Researcher: This site on the target, UniProt A7TQS6, sets hydrophobic side chains among many acidic ones, so a binder must cover an oily patch while accommodating the charge around it.

The target sequence is: MNEDGSVCNKILIAFQDNDQIANLKESVLGEVFRLDKANTNHDENIIKGLTWSTKYYEVRYDLYVDTFDDFEEWCKDLISSEYDDLREVLSGIIVIDSYTMEKDKIDQNKLLGQLGSVLQDKFFVFMNTNKDISQDVIDELNDDNSMQLTSDSGNSVEIINYHNVSNLKLNQYNEKIGFERVREIIDTCEWSGGHRVQTVEAKADSTDVDLESVFNRLKEARLKYLEIEDEDEREQFALEISNEFAEFLQ

The starting minibinder is: MSTEELMEELQRLYEEAMSTDDPEKFRELLERMLELAQEAMEQVPEGLSEEERERYRRAMERLIRLIQRAIDAVDNGDLKRARRILMWIEILMELYHRLF

Predicted structure:
Amino acid sequence: MNEDGSVCNKILIAFQDNDQIANLKESVLGEVFRLDKANTNHDENIIKGLTWSTKYYEVRYDLYVDTFDDFEEWCKDLISSEYDDLREVLSGIIVIDSYTMEKDKIDQNKLLGQLGSVLQDKFFVFMNTNKDISQDVIDELNDDNSMQLTSDSGNSVEIINYHNVSNLKLNQYNEKIGFERVREIIDTCEWSGGHRVQTVEAKADSTDVDLESVFNRLKEARLKYLEIEDEDEREQFALEISNEFAEFLQ
Amino acid sequence: MSTEELMEELQRLYEEAMSTDDPEKFRELLERMLELAQEAMEQVPEGLSEEERERYRRAMERLIRLIQRAIDAVDNGDLKRARRILMWIEILMELYHRLF
């Protein structure tokens, strides 16, 4: 709980229950959230009082670790109106499961779209453990999911490969992939109650920067970047945004 | 019991439920939580506007339904689902402390 009495930021992370779940939890919680198994209570489903830190800000958050057997069942529960208050307090959701192209992929994509539509300004990541899906296919899926938002009122899922089979650092759009992309999504998500990381020099020069405004500007910039079809315009936009935030947040 | 005392007891029962491996004990704790949530819904905190009172009532109704769904999951032998629902109830209990 935040010191000002507001509800602490919360992230829900959910793992499909399979024979690799212990390894997946160790890897994802370690790589994304920096949780050291030697120093954490590994049996807890709720890890409170964590700190998310960047060069620009710190926020407090709680991490809720769930497991499920059937994604369809889990997803339908979370979509239902009885969980409206739960969704409202989340900063975002990470699901770890195998994305399937062969079984009922239309139903899985439909469920991802439905969940995304009720997650408005919350991030939504699907970490895919299926090794058979290449990064190019992931990029096409994410492009398709973005284009299928009819009202722009929801947030599209971002599918991110857990395995880096190609050993690349960036996708064809010059975007981070894998765990680095997950951390980038969290870095730029909509937090509440955050404060700017202050150094002696930064504190002396800074004006009060509204972190919520910065987060919203970053979100808008990402959406506009994805809307630009021309590669040269897209690269120029990315450069302009990088320069804008370098000037604004220094 | 005051609303604050009811919510504190709910939190205590939640913690005990999360720590037990005994399905019969787990179910008994959920039933006690259900009784307290129902009592809390009838004891709206003082000083709330009419809009805040309606929000509190709807929040307690959601909590009650979730606890009942957890009990149903236990009765169907699905303890994993019951524990998942209980984890989500913990989130709601933190939210509902704001209504005081």

How do they meet?

Modeller: All structures and binding changes here are computed, with none confirmed by measurement. Binder helix 4 lays Met87, Trp88, Ile91 and Leu95 across target Ile46, Tyr64, Tyr83, Leu86 and Val89. Basic residues on binder helices 3 and 4 pair with the surrounding acids.

Researcher: Might a candidate with K80R, M87Y and I91L bind more poorly?

Modeller: Yes, far poorer binding is expected, so the start remains the incumbent. No reliable pose emerges to explain it. Binder Met87 originally fits against target Asn45, Ile46 and Tyr64 through Asp66. A rigid ring may crowd that spot, but its effect is not isolated.

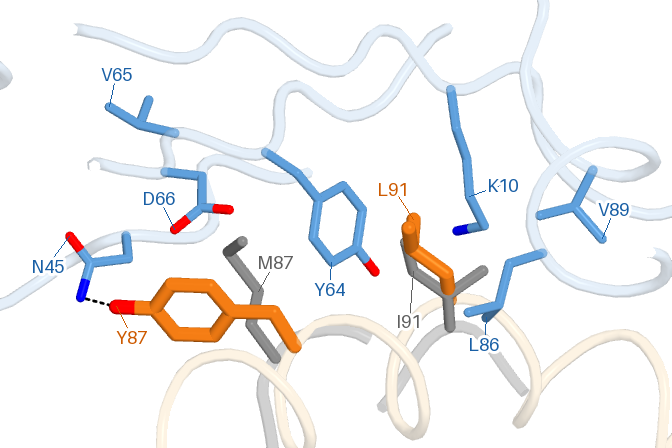
M87Y and I91L near target Tyr64 and Leu86, with old side chains gray, new ones orange and target residues blue. Only one of the repeated predictions is pictured each time, with dashes for its possible hydrogen bonds; a bond that most other predictions lack is treated as absent in the text.

Researcher: Does R65K with I91L improve binding?

Modeller: No, predicted binding is similar, and the incumbent stays. On binder helix 3, Lys65 touches target Glu82 without arginine's salt bridge. Binder Leu91 covers target Lys10, Tyr64 and Leu86 as isoleucine does, suggesting either shape fits.

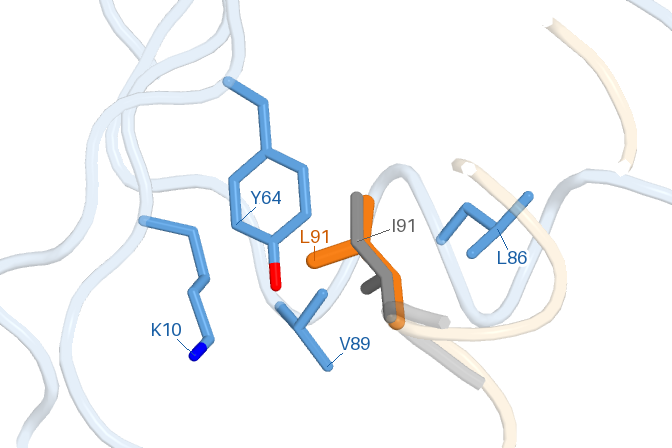
I91L beside target Lys10, Tyr64 and Leu86.

Researcher: Is binding gained or reduced with L66M and E94D?

Modeller: Gained, in the prediction, making this the incumbent. Binder Met66 keeps leucine's contact with target Tyr83. On helix 4, the shorter Asp94 retains the salt bridge to target Lys10, adding contact with target Met1 and Val7 and a hydrogen bond to the Cys8 backbone. Either replacement could be responsible.

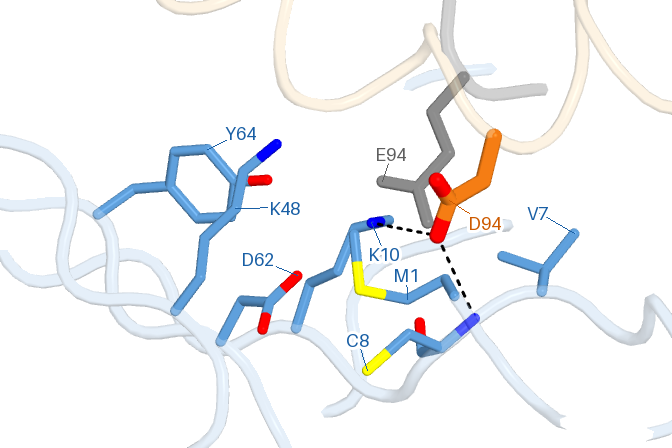
E94D among target Met1, Val7, Cys8 and Lys10.

Researcher: Could you say whether R65K with I85L is favourable?

Modeller: It is predicted to be neutral, and neither is kept. Binder position 65 loses its faint contact with target Glu82, while Leu85, on helix 4, only grazes target Asp77 and Tyr83. Both look peripheral here.

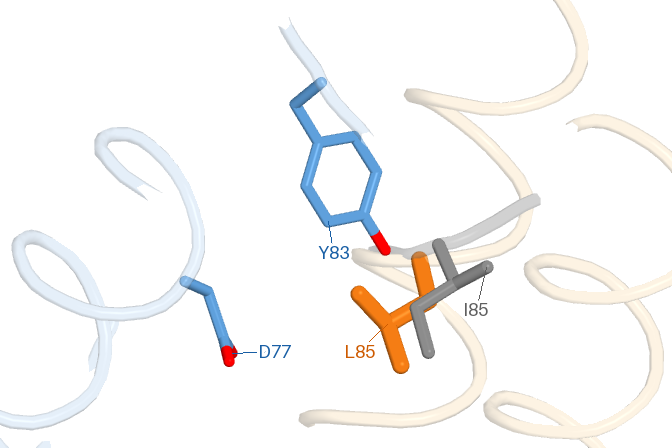
I85L near target Asp77 and Tyr83.

Researcher: In what direction, if any, would I85L alone move binding?

Modeller: Slightly downward, as modelled, so it is dropped. Either side chain merely brushes target Tyr83. However, binder Arg84 loses its salt bridge to target Asp66 and hydrogen bond to the Thr67 backbone. The previous, neutral candidate loses those too, so they do not fully explain the dip.

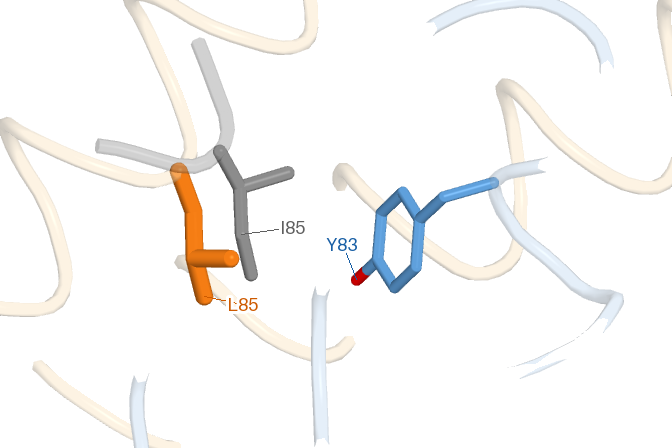
I85L beside target Tyr83.

Researcher: Might M18Y, R65K, M66F and K80R together weaken binding?

Modeller: Yes, slightly weaker binding is expected, and the incumbent stands. Binder Tyr18 skims the target loop around Asn45, Lys65 pairs with target Glu82, Phe66 reaches target Leu86, and Arg80 keeps lysine's salt bridges. Binder Arg84 loses packing against target Phe68 and Trp74, which may offset those gains.

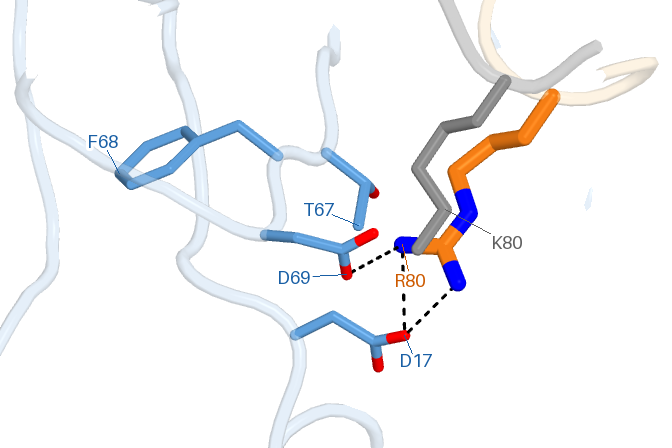
K80R near target Asp17 and Asp69.

Researcher: Do M18Y, E46N, R58E and K80R represent an improvement?

Modeller: Yes, a slight predicted improvement, and all are carried forward. On binder helix 1, where methionine has no stable contact, Tyr18 rests on target Ile46 and hydrogen-bonds to the Asn45 backbone. Binder Arg80 still pairs with target Asp17 and Asp69 and now touches Thr67. Binder positions 46 and 58 make no lasting contact. The added reach plausibly helps, though no replacement earns sole credit.

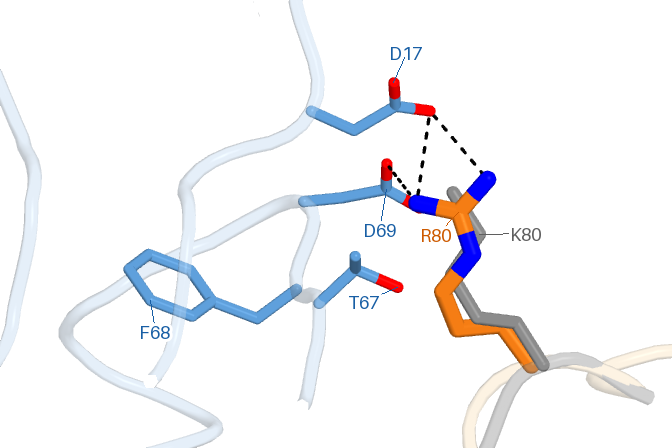
K80R with target Asp17, Thr67 and Asp69.

Researcher: Is binding gained or reduced with Y18R and L95I?

Modeller: Reduced, by prediction, so neither stays. Binder Arg18 touches target Asp43 but gives up tyrosine's hold on Asn45 and Ile46. Binder Ile95 keeps target Val89 and loses Asp85, perhaps because isoleucine branches closer to the backbone.

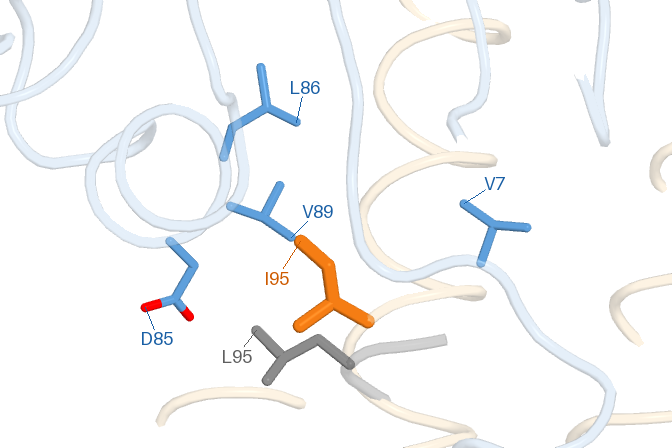
L95I near target Asp85 and Val89.

Researcher: Is Y18R favourable when paired with I91L?

Modeller: No, it is computed to be unfavourable, leaving the incumbent in place. Binder Arg18 hardly reaches the target loop, while Leu91 keeps target Tyr64 and Leu86 and trades Leu90 for Val89. Since I91L appears tolerated earlier, arginine is the likelier liability, even on this acidic surface.

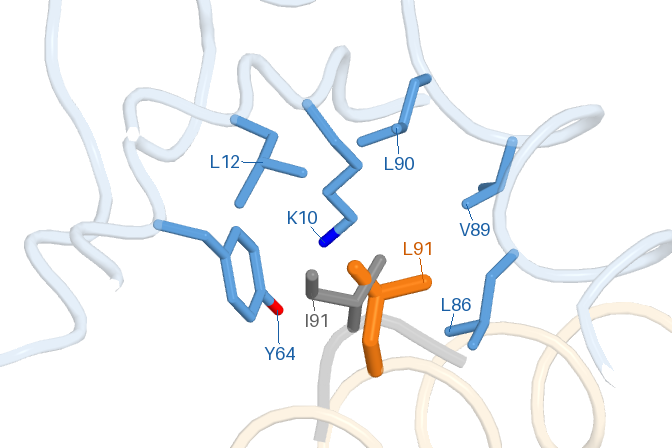
I91L among target Tyr64, Leu86, Val89 and Leu90.

Researcher: Which way would L48E and D94E move binding?

Modeller: Predicted binding stays put, as does the incumbent. Binder loop position 48 has no stable contact either way. Binder Glu94 pairs with target Lys48 as well as Lys10, but loses aspartate's backbone hydrogen bonds and approaches the like charge of target Asp62. These effects may cancel.

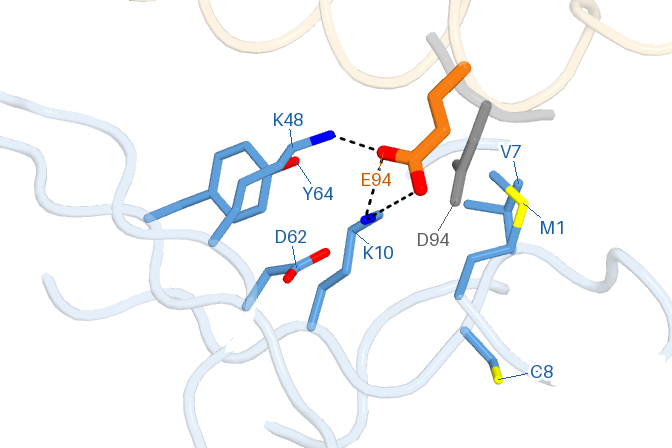
D94E near target Lys10, Lys48 and Asp62.

Researcher: Might M66F, I91L and D94E bind more poorly?

Modeller: No, similar binding is expected, and the candidate is set aside. Binder Phe66 adds target Glu82 and Leu86 to its Tyr83 contact, Leu91 stays on the hydrophobic patch, and Glu94 repeats its charge trade. New contacts also appear at target Tyr225 and Ser242, without a net predicted benefit.

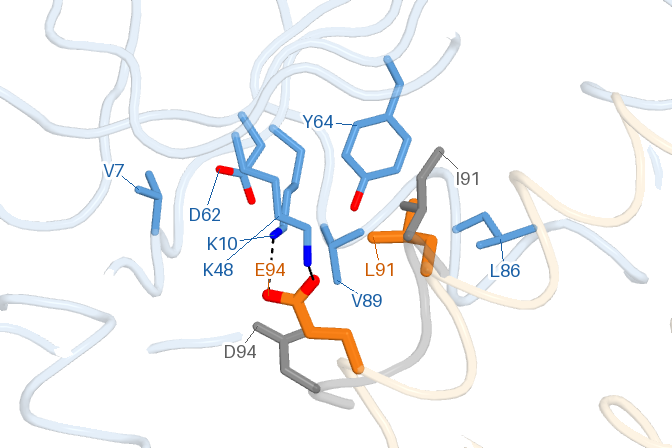
I91L and D94E near target Lys10, Lys48 and Tyr64, with the old binder laid onto the new pose.

Researcher: Does combining Y14W, I85Y, I91L and H97E improve binding?

Modeller: Yes, the prediction improves, and this becomes the incumbent. On binder helix 1, the larger Trp14 settles against target Ile46, which tyrosine only grazes. Binder Leu91 adds target Lys10 and Val89 while keeping Tyr64, Leu86 and Leu90. Binder Tyr85 remains marginal, and position 97 has no persistent contact. Broader hydrophobic coverage is a plausible cause, but the replacements are not separated.

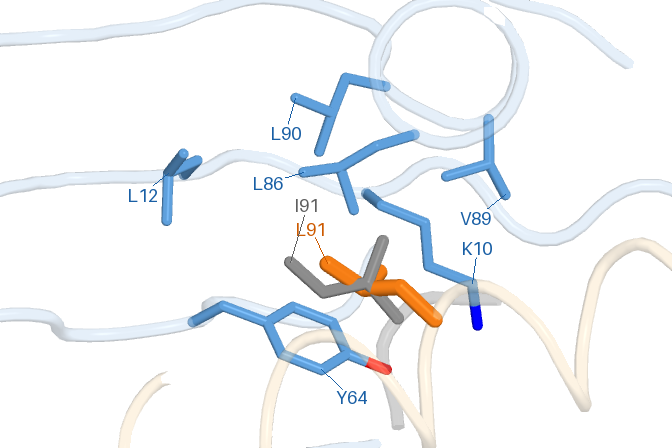
I91L among target Lys10, Tyr64, Leu86, Val89 and Leu90.

Researcher: Is binding gained or reduced with D94E alone?

Modeller: Neither, as modelled, so binder Asp94 stays. Glutamate keeps target Lys10 and again reaches Lys48 at the price of nearing Asp62. Either acid seems to serve here.

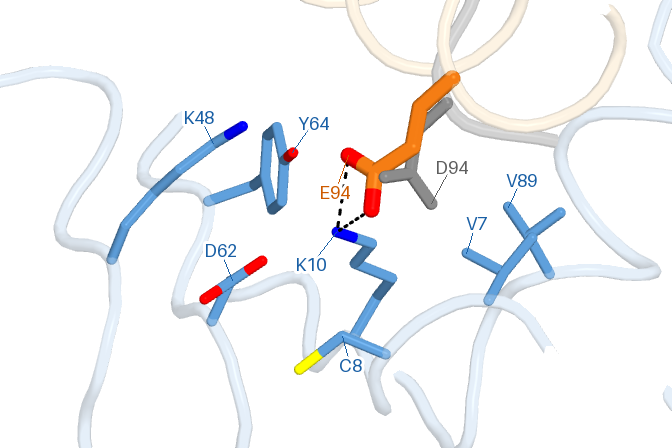
D94E beside target Lys10, Lys48 and Asp62.

Researcher: Could you say whether Y18N is favourable?

Modeller: It is predicted to be neutral, and binder Tyr18 remains. Asparagine just brushes target Asn45, giving up the backbone hydrogen bonds and Ile46 packing. Those contacts thus look dispensable here, possibly because binder Trp14 also covers target Ile46.

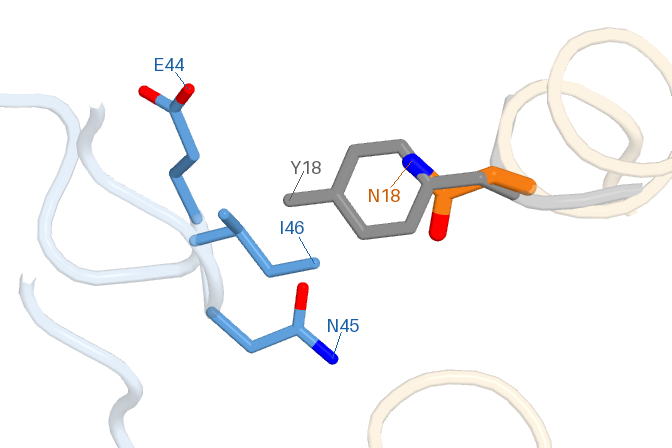
Y18N near target Glu44, Asn45 and Ile46.

Researcher: In what direction would R65K and L95I move binding?

Modeller: Downward, in the prediction, so the incumbent holds. Binder Lys65 preserves the salt bridge to target Glu82, whereas Ile95 loses target Glu88. Binder Tyr18 also slips off target Ile46. R65K appears in neutral candidates, while both with L95I fare worse, which casts suspicion on isoleucine without isolating it.

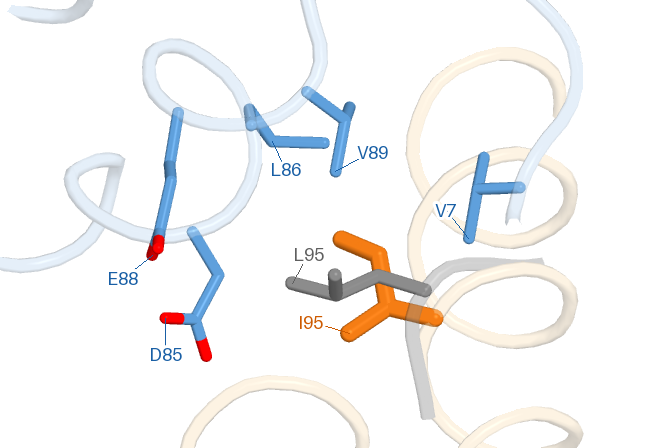
L95I beside target Asp85, Glu88 and Val89.

Researcher: Which design is best overall?

Modeller: The one carrying Y14W, M18Y, E46N, R58E, L66M, K80R, I85Y, I91L, E94D and H97E. It is predicted to bind far better than the start, with a confidently modelled interface.

Its sequence is: MSTEELMEELQRLWEEAYSTDDPEKFRELLERMLELAQEAMEQVPNGLSEEERERYREAMERLIRMIQRAIDAVDNGDLRRARRYLMWIELLMDLYERLF

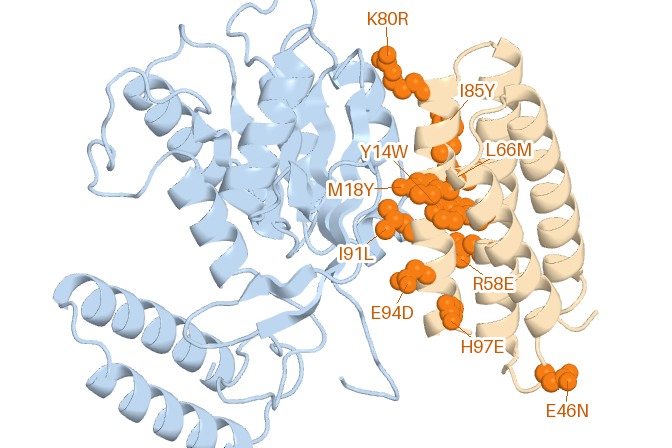
The final complex, with the target pale blue, the binder pale orange and side chains that differ from the start as orange spheres.

Researcher: What does this target want from a binder?

Modeller: The predictions favour a hydrophobic face on binder helix 4: Met87 against target Ile46 and Tyr64, Trp88 against target Leu78, Tyr83 and Leu86, and Leu91 and Leu95 around target Val89. Aromatic residues on binder helix 1 extend the coverage of target Ile46, though position 18 also tolerates asparagine.

Around that face, they favour complementary charges. Binder arginines 55, 62, 65 and 69 meet target Glu82, Asp85 and Glu88, while binder arginines 80, 81 and 84 meet target Asp17, Asp66, Asp69 and Glu73. Binder Glu90 and either acid at 94 answer target Lys48 and Lys10.

They lean slightly against I85L and, on evidence from combined replacements only, against Y18R, L95I and especially M87Y.